Nanobody design against PurS

The target is phosphoribosylformylglycinamidine synthase subunit PurS from a Bacillota bacterium.

Target sequence: MKFQGKIKIKLRPSILDPHAHATMKVLQTQGYSNVESLLIGKFMEVVVEAPSLEEAENLIHLLCQEVLTNPIMEDYELEVREV

Starting nanobody, numbered sequentially along the chain: QVQLQESGGGLVQAGGSLRLSCAASGGRLSRGLMAWFRQAPGKAREFAAGISWEDGTTDYEDSVKGRFTISRDNAKNTMYLQMNSLKPEDTAVYYCAAAKGHNTRYLRRRGVYIYWGKGTQVTVSS

Structure prediction before any mutation:
């Protein structure tokens, strides 16, 4: 059976994001001084073969922790569905 | 690489207390989620208590809430489970588990834990 994982990835709150910081500076320089915050993240979709939804979820959690994200720097949220 | 080792299990009378320890070898524990799971005879392994290493957020299975306290000691690279007011139904093999991720949304999810100890037996006699 095939399952799709939708993964939202963002830097942990304690980690400074240089891209977001630089973008905020540009926004303020261009007159958008009422922009209070900016968060830039990643979105991934992965398709896996697994015998069940639970096993697909476990596999994708493993992939996130080992390969798809950096657990030191990033947090992820996962949703899985059969496809 | 990282190996988890539980200690502190044993035989105790109902109403008594035990303190379980979980130490890492072969490297430092990741600063992610950690938990204690337990497996009673003939039952599935179930979540008992969990902690976020990063911010100290804790969660407990309802049947142990108020009796068990999970904690960590960063200097000793060790997690603890203080078990008070023990009941015969607390008899189980207790497993220490660790994940690399930090999201407390998954604190109870068995499948997020990638490092497991071999377990320590806790037996509570009536």
């Amino acid at each position: 059976m095939k399952f799709q994982g939708k993964i939202k990835i963002k830097l942990r709150p304690s980690i400074l994001d240089p891209h977001a910081h630089a973008t905020m500076k540009v926004l303020q320089t261009q007159g958008y001084s009422n922009v209070e915050s900016l968060l830039i993240g990643k979105f991934m979709e992965v398709v896996v073969e697994a015998p069940s939804l639970e096993e697909a979820e476990n596999l994708i959690h493993l992939l996130c922790q080992e390969v798809l994200t950096n657990p030191i720097m990033e947090d992820y949220e996962l949703e899985v569905r059969e496809v | 690489q990282v190996q988890l080792q539980e200690s502190g299990g044993g035989l105790v009378q109902a109403g008594g207390s035990l303190r379980l320890s979980c130490a890492a070898s072969g490297g430092r524990l990741s600063r992610g989620l950690m938990a204690w799971f337990r497996q009673a005879p003939g039952k599935a392994r179930e979540f008992a208590a969990g902690i976020s290493w990063e911010d100290g957020t804790t969660d407990y299975e309802d049947s142990v809430k108020g009796r068990f306290t999970i904690s960590r000691d960063n200097a000793k690279n060790t997690m603890y489970l203080q078990m008070n007011s023990l009941k015969p139904e607390d008899t189980a093999v207790y497993y220490c588990a660790a994940a690399k991720g930090h999201n407390t949304r998954y604190l109870r999810r068995r499948g997020v834990y990638i490092y497991w100890g071999k377990g320590t037996q806790v037996t509570v006699s009536s």

Every complex described here is a model, and the binding outcomes drawn from it are predicted, not measured.

Q: What happens with four replacements in the binder's CDR3 loop: Ala99 to Leu, His102 to Gln, Arg110 to Ile and Gly111 to Thr?

A: His102 lies against target Arg12 and hydrogen-bonds to the backbone of target Pro71. Ala99 grazes target Gln65, Gly111 grazes target Asn58 and His61, and Arg110 has no lasting partner. The set is predicted to weaken binding greatly. No reliable pose emerges, so the loss cannot be traced to one replacement.

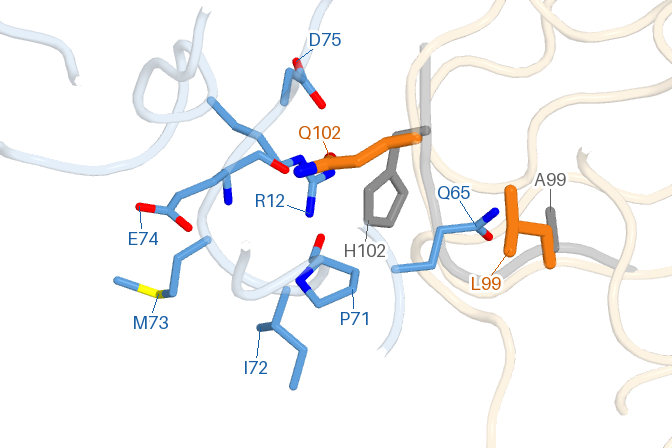
His102 to Gln and Ala99 to Leu, overlaid on the earlier pose near target Arg12, Gln65 and Pro71, with old side chains gray, new ones orange and target residues blue. These views use one predicted model apiece and draw its polar contacts as dashes; a bond that most other predictions lack is treated as absent in the text.

Q: How does Lys100 to Asn fare in the starting design?

A: This CDR3 lysine forms a salt bridge with target Glu66, rests against target Gln65 and Pro71, and bonds to Gln65 through its backbone. The variant is a poorer predicted binder. Asn keeps the backbone bond and the Pro71 contact, and binder Arg109 gains a hydrogen bond to target Asn58. The shorter, neutral side chain loses the salt bridge and the Gln65 packing, which together probably explain the drop.

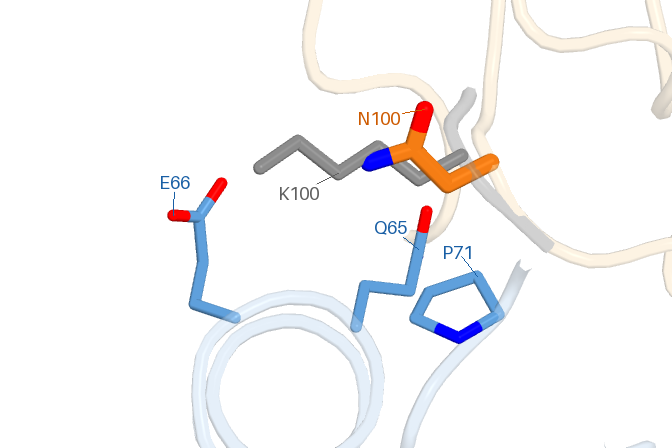
Lys100 to Asn, with target Gln65, Glu66 and Pro71.

Q: What about Ala99 to Thr, His102 to Asp, Arg105 to Tyr and Val112 to Tyr?

A: Ala99 skims target Gln65, and His102 meets target Arg12 and Pro71. Further along CDR3, Arg105 pairs with target Glu77, and the Val112 backbone bonds to Gln65. The combination underperforms in silico. Its placement is uncertain, though removing a positive charge and adding a negative one may suit this acidic surface poorly.

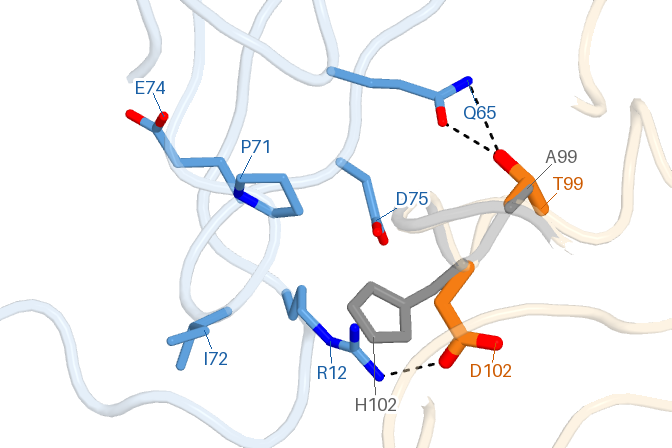
His102 to Asp and Ala99 to Thr, near target Arg12, Gln65 and Pro71.

Q: What does Ala99 to Leu do alone?

A: The small alanine makes only glancing contact with target Gln65. Leucine is disfavored by the calculation. The model finds no dependable pose, so it is only a guess that extra bulk disturbs the base of CDR3. The loss is smaller than in the first design, suggesting that the other replacements there add to the cost.

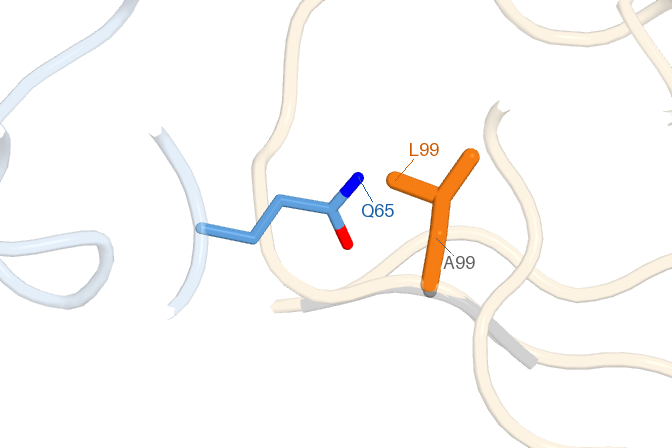
Ala99 to Leu, beside target Gln65.

Q: How do Lys100 to His, His102 to Gln, Arg105 to Tyr and Arg109 to Ser work together?

A: Lys100, Arg105 and Arg109 form salt bridges with target Glu66, Glu77 and Glu57, respectively. Arg109 also leans on target His61, and His102 on target Arg12. This is a far poorer predicted binder. Its pose is unresolved, but giving up all those charge pairs at once is a plausible cause.

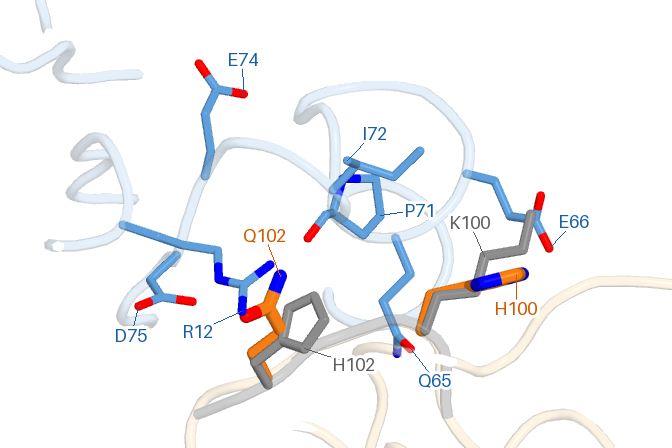
Lys100 to His and His102 to Gln, overlaid on the earlier pose near target Arg12, Gln65 and Glu66.

Q: What follows from Gly101 to Thr?

A: This CDR3 glycine offers only a backbone hydrogen bond to target Gln65. The replacement is predicted to strengthen binding and joins the working design. Thr keeps the bond and adds side-chain contact with Gln65, although binder Arg109 stops resting on target His61. The added contact may help, as may a branched residue that restricts the loop's motion.

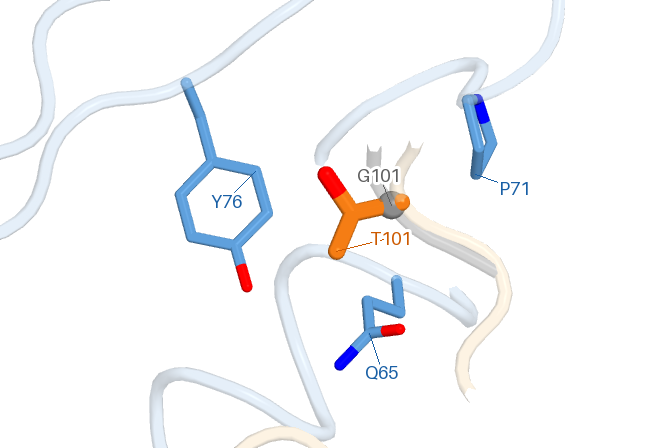
Gly101 to Thr, with target Gln65, Pro71 and Tyr76.

Q: How does the working design respond to Tyr106 to Leu and Arg109 to Tyr?

A: Tyr106, in CDR3, nestles against target His61 and Tyr76 and hydrogen-bonds to the backbone of target Leu78. Arg109 pairs with target Glu57. The pair of replacements underperforms badly in silico. No trustworthy pose is available, but leucine lacks the ring and hydroxyl, and tyrosine cannot form the salt bridge, so either could contribute.

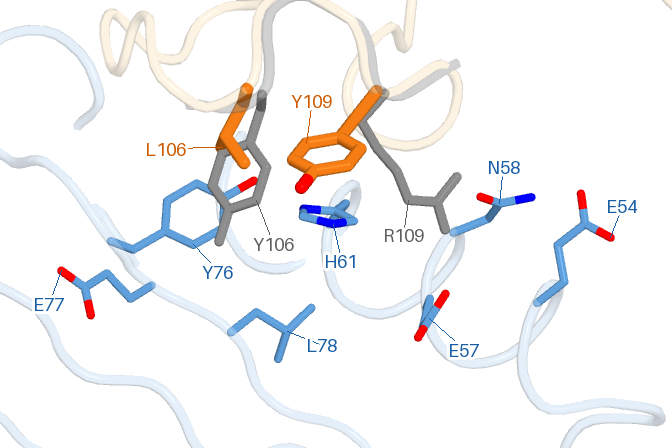
Tyr106 to Leu and Arg109 to Tyr, near target Glu57, His61, Tyr76 and Leu78.

Q: What is the effect of Tyr115 to Arg?

A: Tyr115, at the end of CDR3, just brushes target Glu66. Predicted binding is essentially unchanged, and the working design keeps Tyr. Arginine also only brushes Glu66, suggesting that an opposite charge adds little unless it is placed to form a salt bridge.

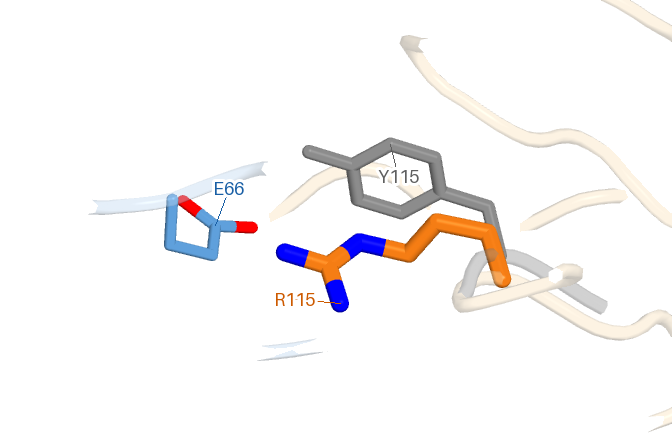
Tyr115 to Arg, beside target Glu66.

Q: What about Asn103 to Asp, Tyr106 to Glu, Val112 to Ile and Tyr115 to Glu?

A: Asn103 bonds to the backbone of target Tyr76, and Tyr106 engages target His61, Tyr76 and Leu78. Val112 meets His61 and target Gln65, while Tyr115 skims target Glu66. The calculation disfavors this design. Ile112 preserves valine's contacts, but neither new glutamate finds a stable partner, and binder Lys100 loses its packing against Gln65. Asp103 sits against the like charge of target Asp75. Repulsion and the loss of Tyr106's contacts are likely contributors.

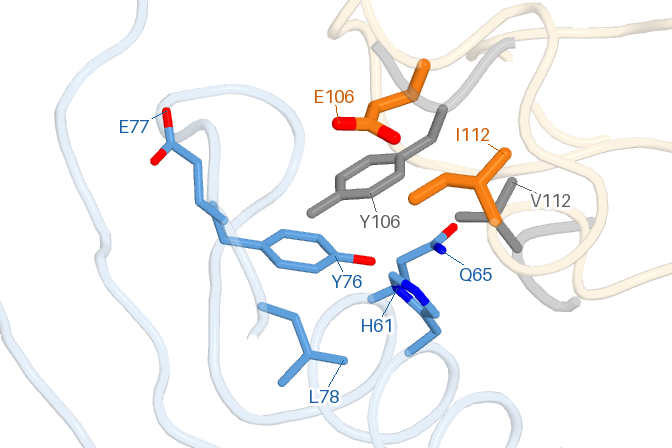
Val112 to Ile and Tyr106 to Glu, with target His61, Gln65, Tyr76 and Leu78.

Q: How do Arg105 to Ser and Gly111 to Pro fare?

A: Arg105 lies along target Glu77 in a salt bridge, while Gly111 only grazes target Asn58 and His61. The variant outperforms the working design in silico, and both replacements carry forward. Ser105 has no persistent contact, but Pro111 fits against target Glu57 and Asn58 and bonds to Asn58 through its backbone. Binder Tyr113 gains a backbone bond to Asn58, and binder Ile114 reaches target Glu66, while Thr101 largely lets go of target Gln65. Proline may brace the loop against the target helix, though neither replacement is tested alone.

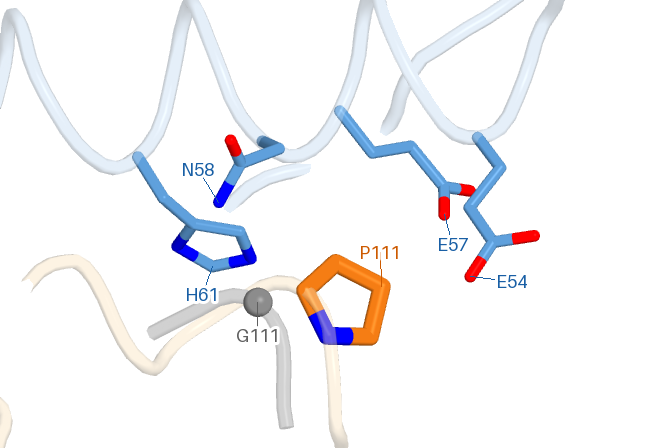
Gly111 to Pro, with target Glu54, Glu57, Asn58 and His61.

Q: What comes of Thr101 to Val, Val112 to Glu, Tyr113 to Arg and Tyr115 to Trp?

A: Thr101 now skims target Gln65 and Tyr76. Val112 rests on target His61, the backbones of Val112 and Tyr113 bond to target Gln65 and Asn58, and Tyr115 hydrogen-bonds to target Glu66. The set is predicted to weaken binding sharply. The model cannot place it with confidence, so a poor fit of charged Glu112 against the helix is just one possibility.

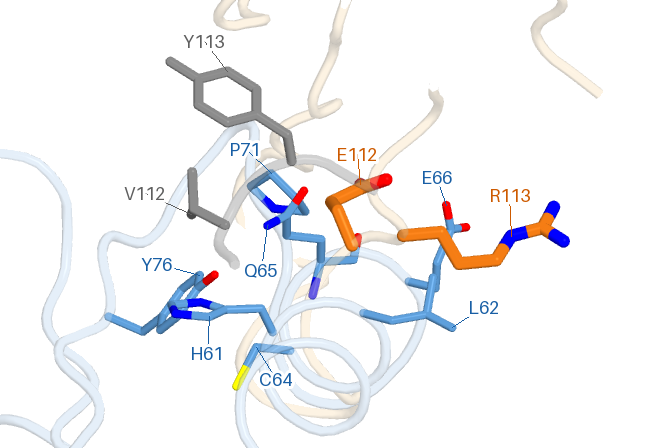
Val112 to Glu and Tyr113 to Arg, overlaid on the earlier pose near target His61, Leu62 and Gln65.

Q: What happens with Arg110 to Lys and Val112 to Ala?

A: Arg110 now forms a salt bridge with target Glu54, and Val112 meets target His61 and Gln65. The calculation shows no real preference, so the working design stands. Lys retains the salt bridge, and Ala retains both the His61 contact and the backbone bond to Gln65. A positive charge and a small nonpolar side chain appear sufficient.

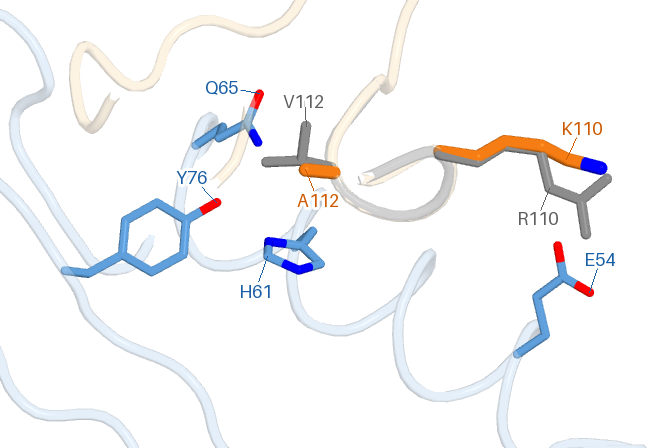
Val112 to Ala and Arg110 to Lys, with target Glu54, His61 and Gln65.

Q: What does Leu29 to Ser do?

A: This CDR1 leucine has no consistent contact with the target. The variant performs about equally in silico and is not adopted. Serine makes no lasting contact either, which probably explains the indifference.

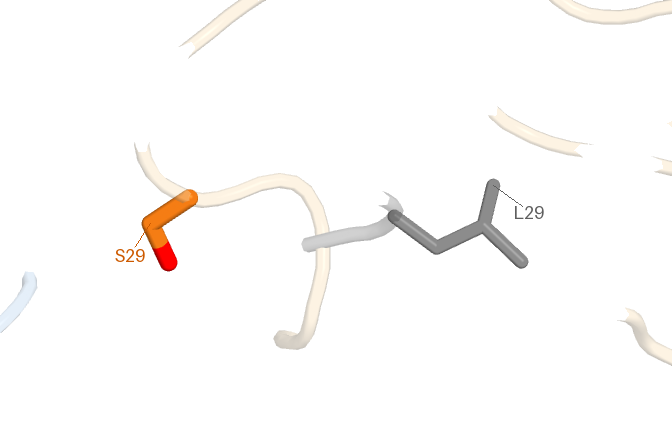
Leu29 to Ser, with the old binder overlaid on the new pose and no target residue close enough to draw.

Q: How about Tyr106 to Lys and Tyr115 to Gly?

A: Tyr106 lies against target His61 and bonds to the backbone of target Leu78, while Tyr115 bonds to target Glu66. The design is strongly disfavored by the calculation. No convincing pose remains, plausibly because both tyrosines' rings and hydroxyls are gone.

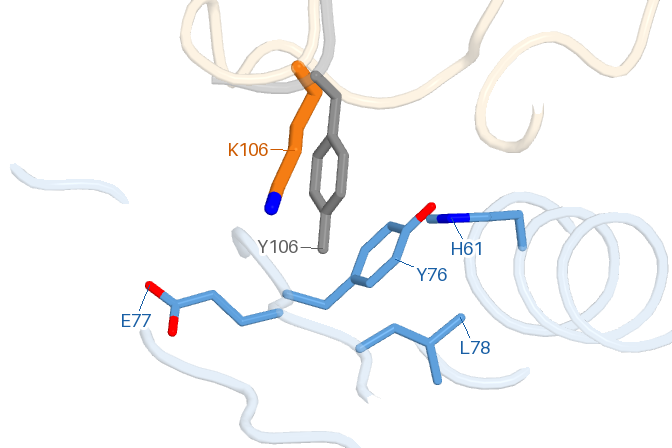
Tyr106 to Lys, overlaid on the earlier pose near target His61, Tyr76 and Leu78.

Q: What happens when Lys100 to Asn accompanies Val112 to Ala?

A: Lys100 contacts target Gln65 and Pro71 and pairs with target Glu66. Val112 meets target His61 and Gln65. Predicted binding holds roughly level, and the working design stays as it is. The salt bridge disappears, but Ala112 keeps valine's contacts, and this time Asn100 keeps the packing against Gln65. That packing may matter more than the charge, although the surrounding loop also differs from the earlier Asn100 design.

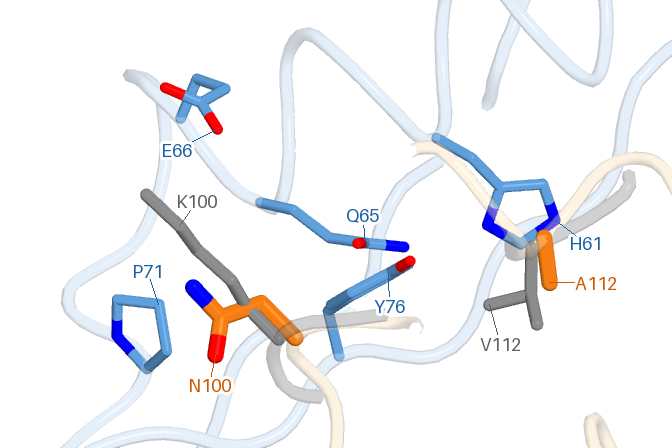
Lys100 to Asn and Val112 to Ala, with target His61, Gln65, Glu66 and Pro71.

Q: What results from Ser30 to Gly, Arg31 to Ile, Ser52 to Arg and Val112 to Ala?

A: Ser30 and Arg31 in CDR1 and Ser52 in CDR2 have no stable target partners, while Val112 meets target His61 and Gln65. This is a better predicted binder, and all four replacements are kept. Gly30 grazes target Pro71 and Ile72, Ile31 and Arg52 make no lasting contact, and Ala112 matches valine. Binder Thr101 and the backbones of His102 and Asn103 gain hydrogen bonds to target Asp75, while Lys100 loses its salt bridge and Tyr113 its bond to target Asn58. The loops may settle differently, but no single replacement can take the credit.

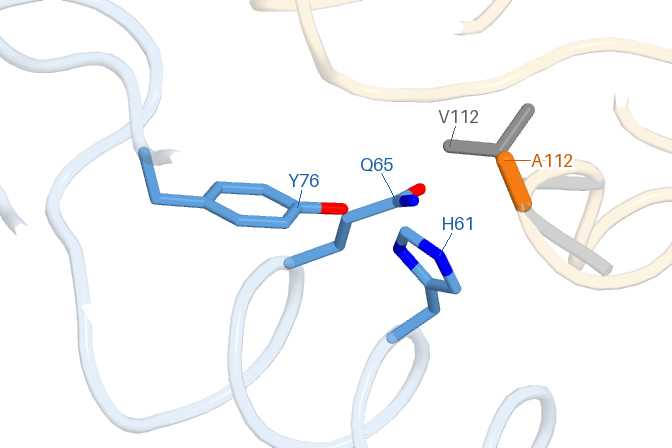
Val112 to Ala, with target His61, Gln65 and Tyr76.

This last design is the best overall, a far better predicted binder than the start, with a confidently modeled interface.

Final sequence: QVQLQESGGGLVQAGGSLRLSCAASGGRLGIGLMAWFRQAPGKAREFAAGIRWEDGTTDYEDSVKGRFTISRDNAKNTMYLQMNSLKPEDTAVYYCAAAKTHNTSYLRRRPAYIYWGKGTQVTVSS

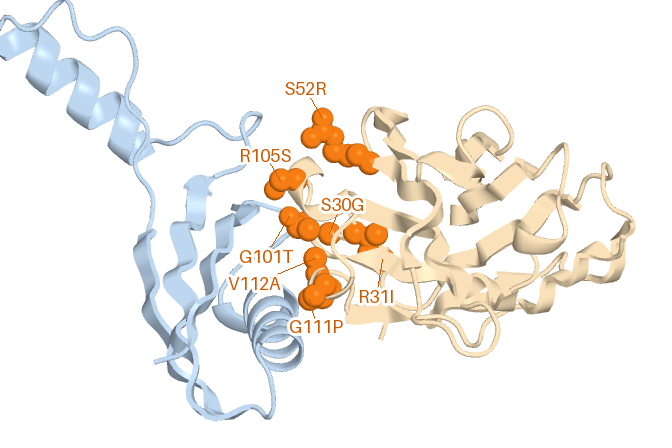
The whole final complex, with the target pale blue, the binder pale orange and side chains that differ from the start as orange spheres.

The predictions favor a CDR3 that spans the target's helix and neighboring strand. Along the helix, they favor Pro111 against target Glu54, Glu57 and Asn58, and a small nonpolar residue at binder position 112 against target His61. Binder Ile114 covers target Leu62, and the backbones of binder residues 100 and 112 bond to target Gln65. Position 110 suits Arg or Lys opposite target Glu54, and Tyr115 offers a hydrogen bond to target Glu66.

Along the strand, the favored design has Thr101 and the next two backbone positions bonding to target Asp75, and Tyr106 linking target His61 to Leu78. Binder His102 and Glu54 engage target Arg12, and Leu29 meets target Ile72. Every design replacing His102 or Tyr106 is a poorer predicted binder, though always with other replacements present.

The calculations argue against leucine at binder position 99, new acidic residues facing this acidic surface, and stripping several salt bridges at once. Individual salt bridges, such as those to target Glu66 and Glu77, appear expendable when packing and hydrogen bonds make up for them.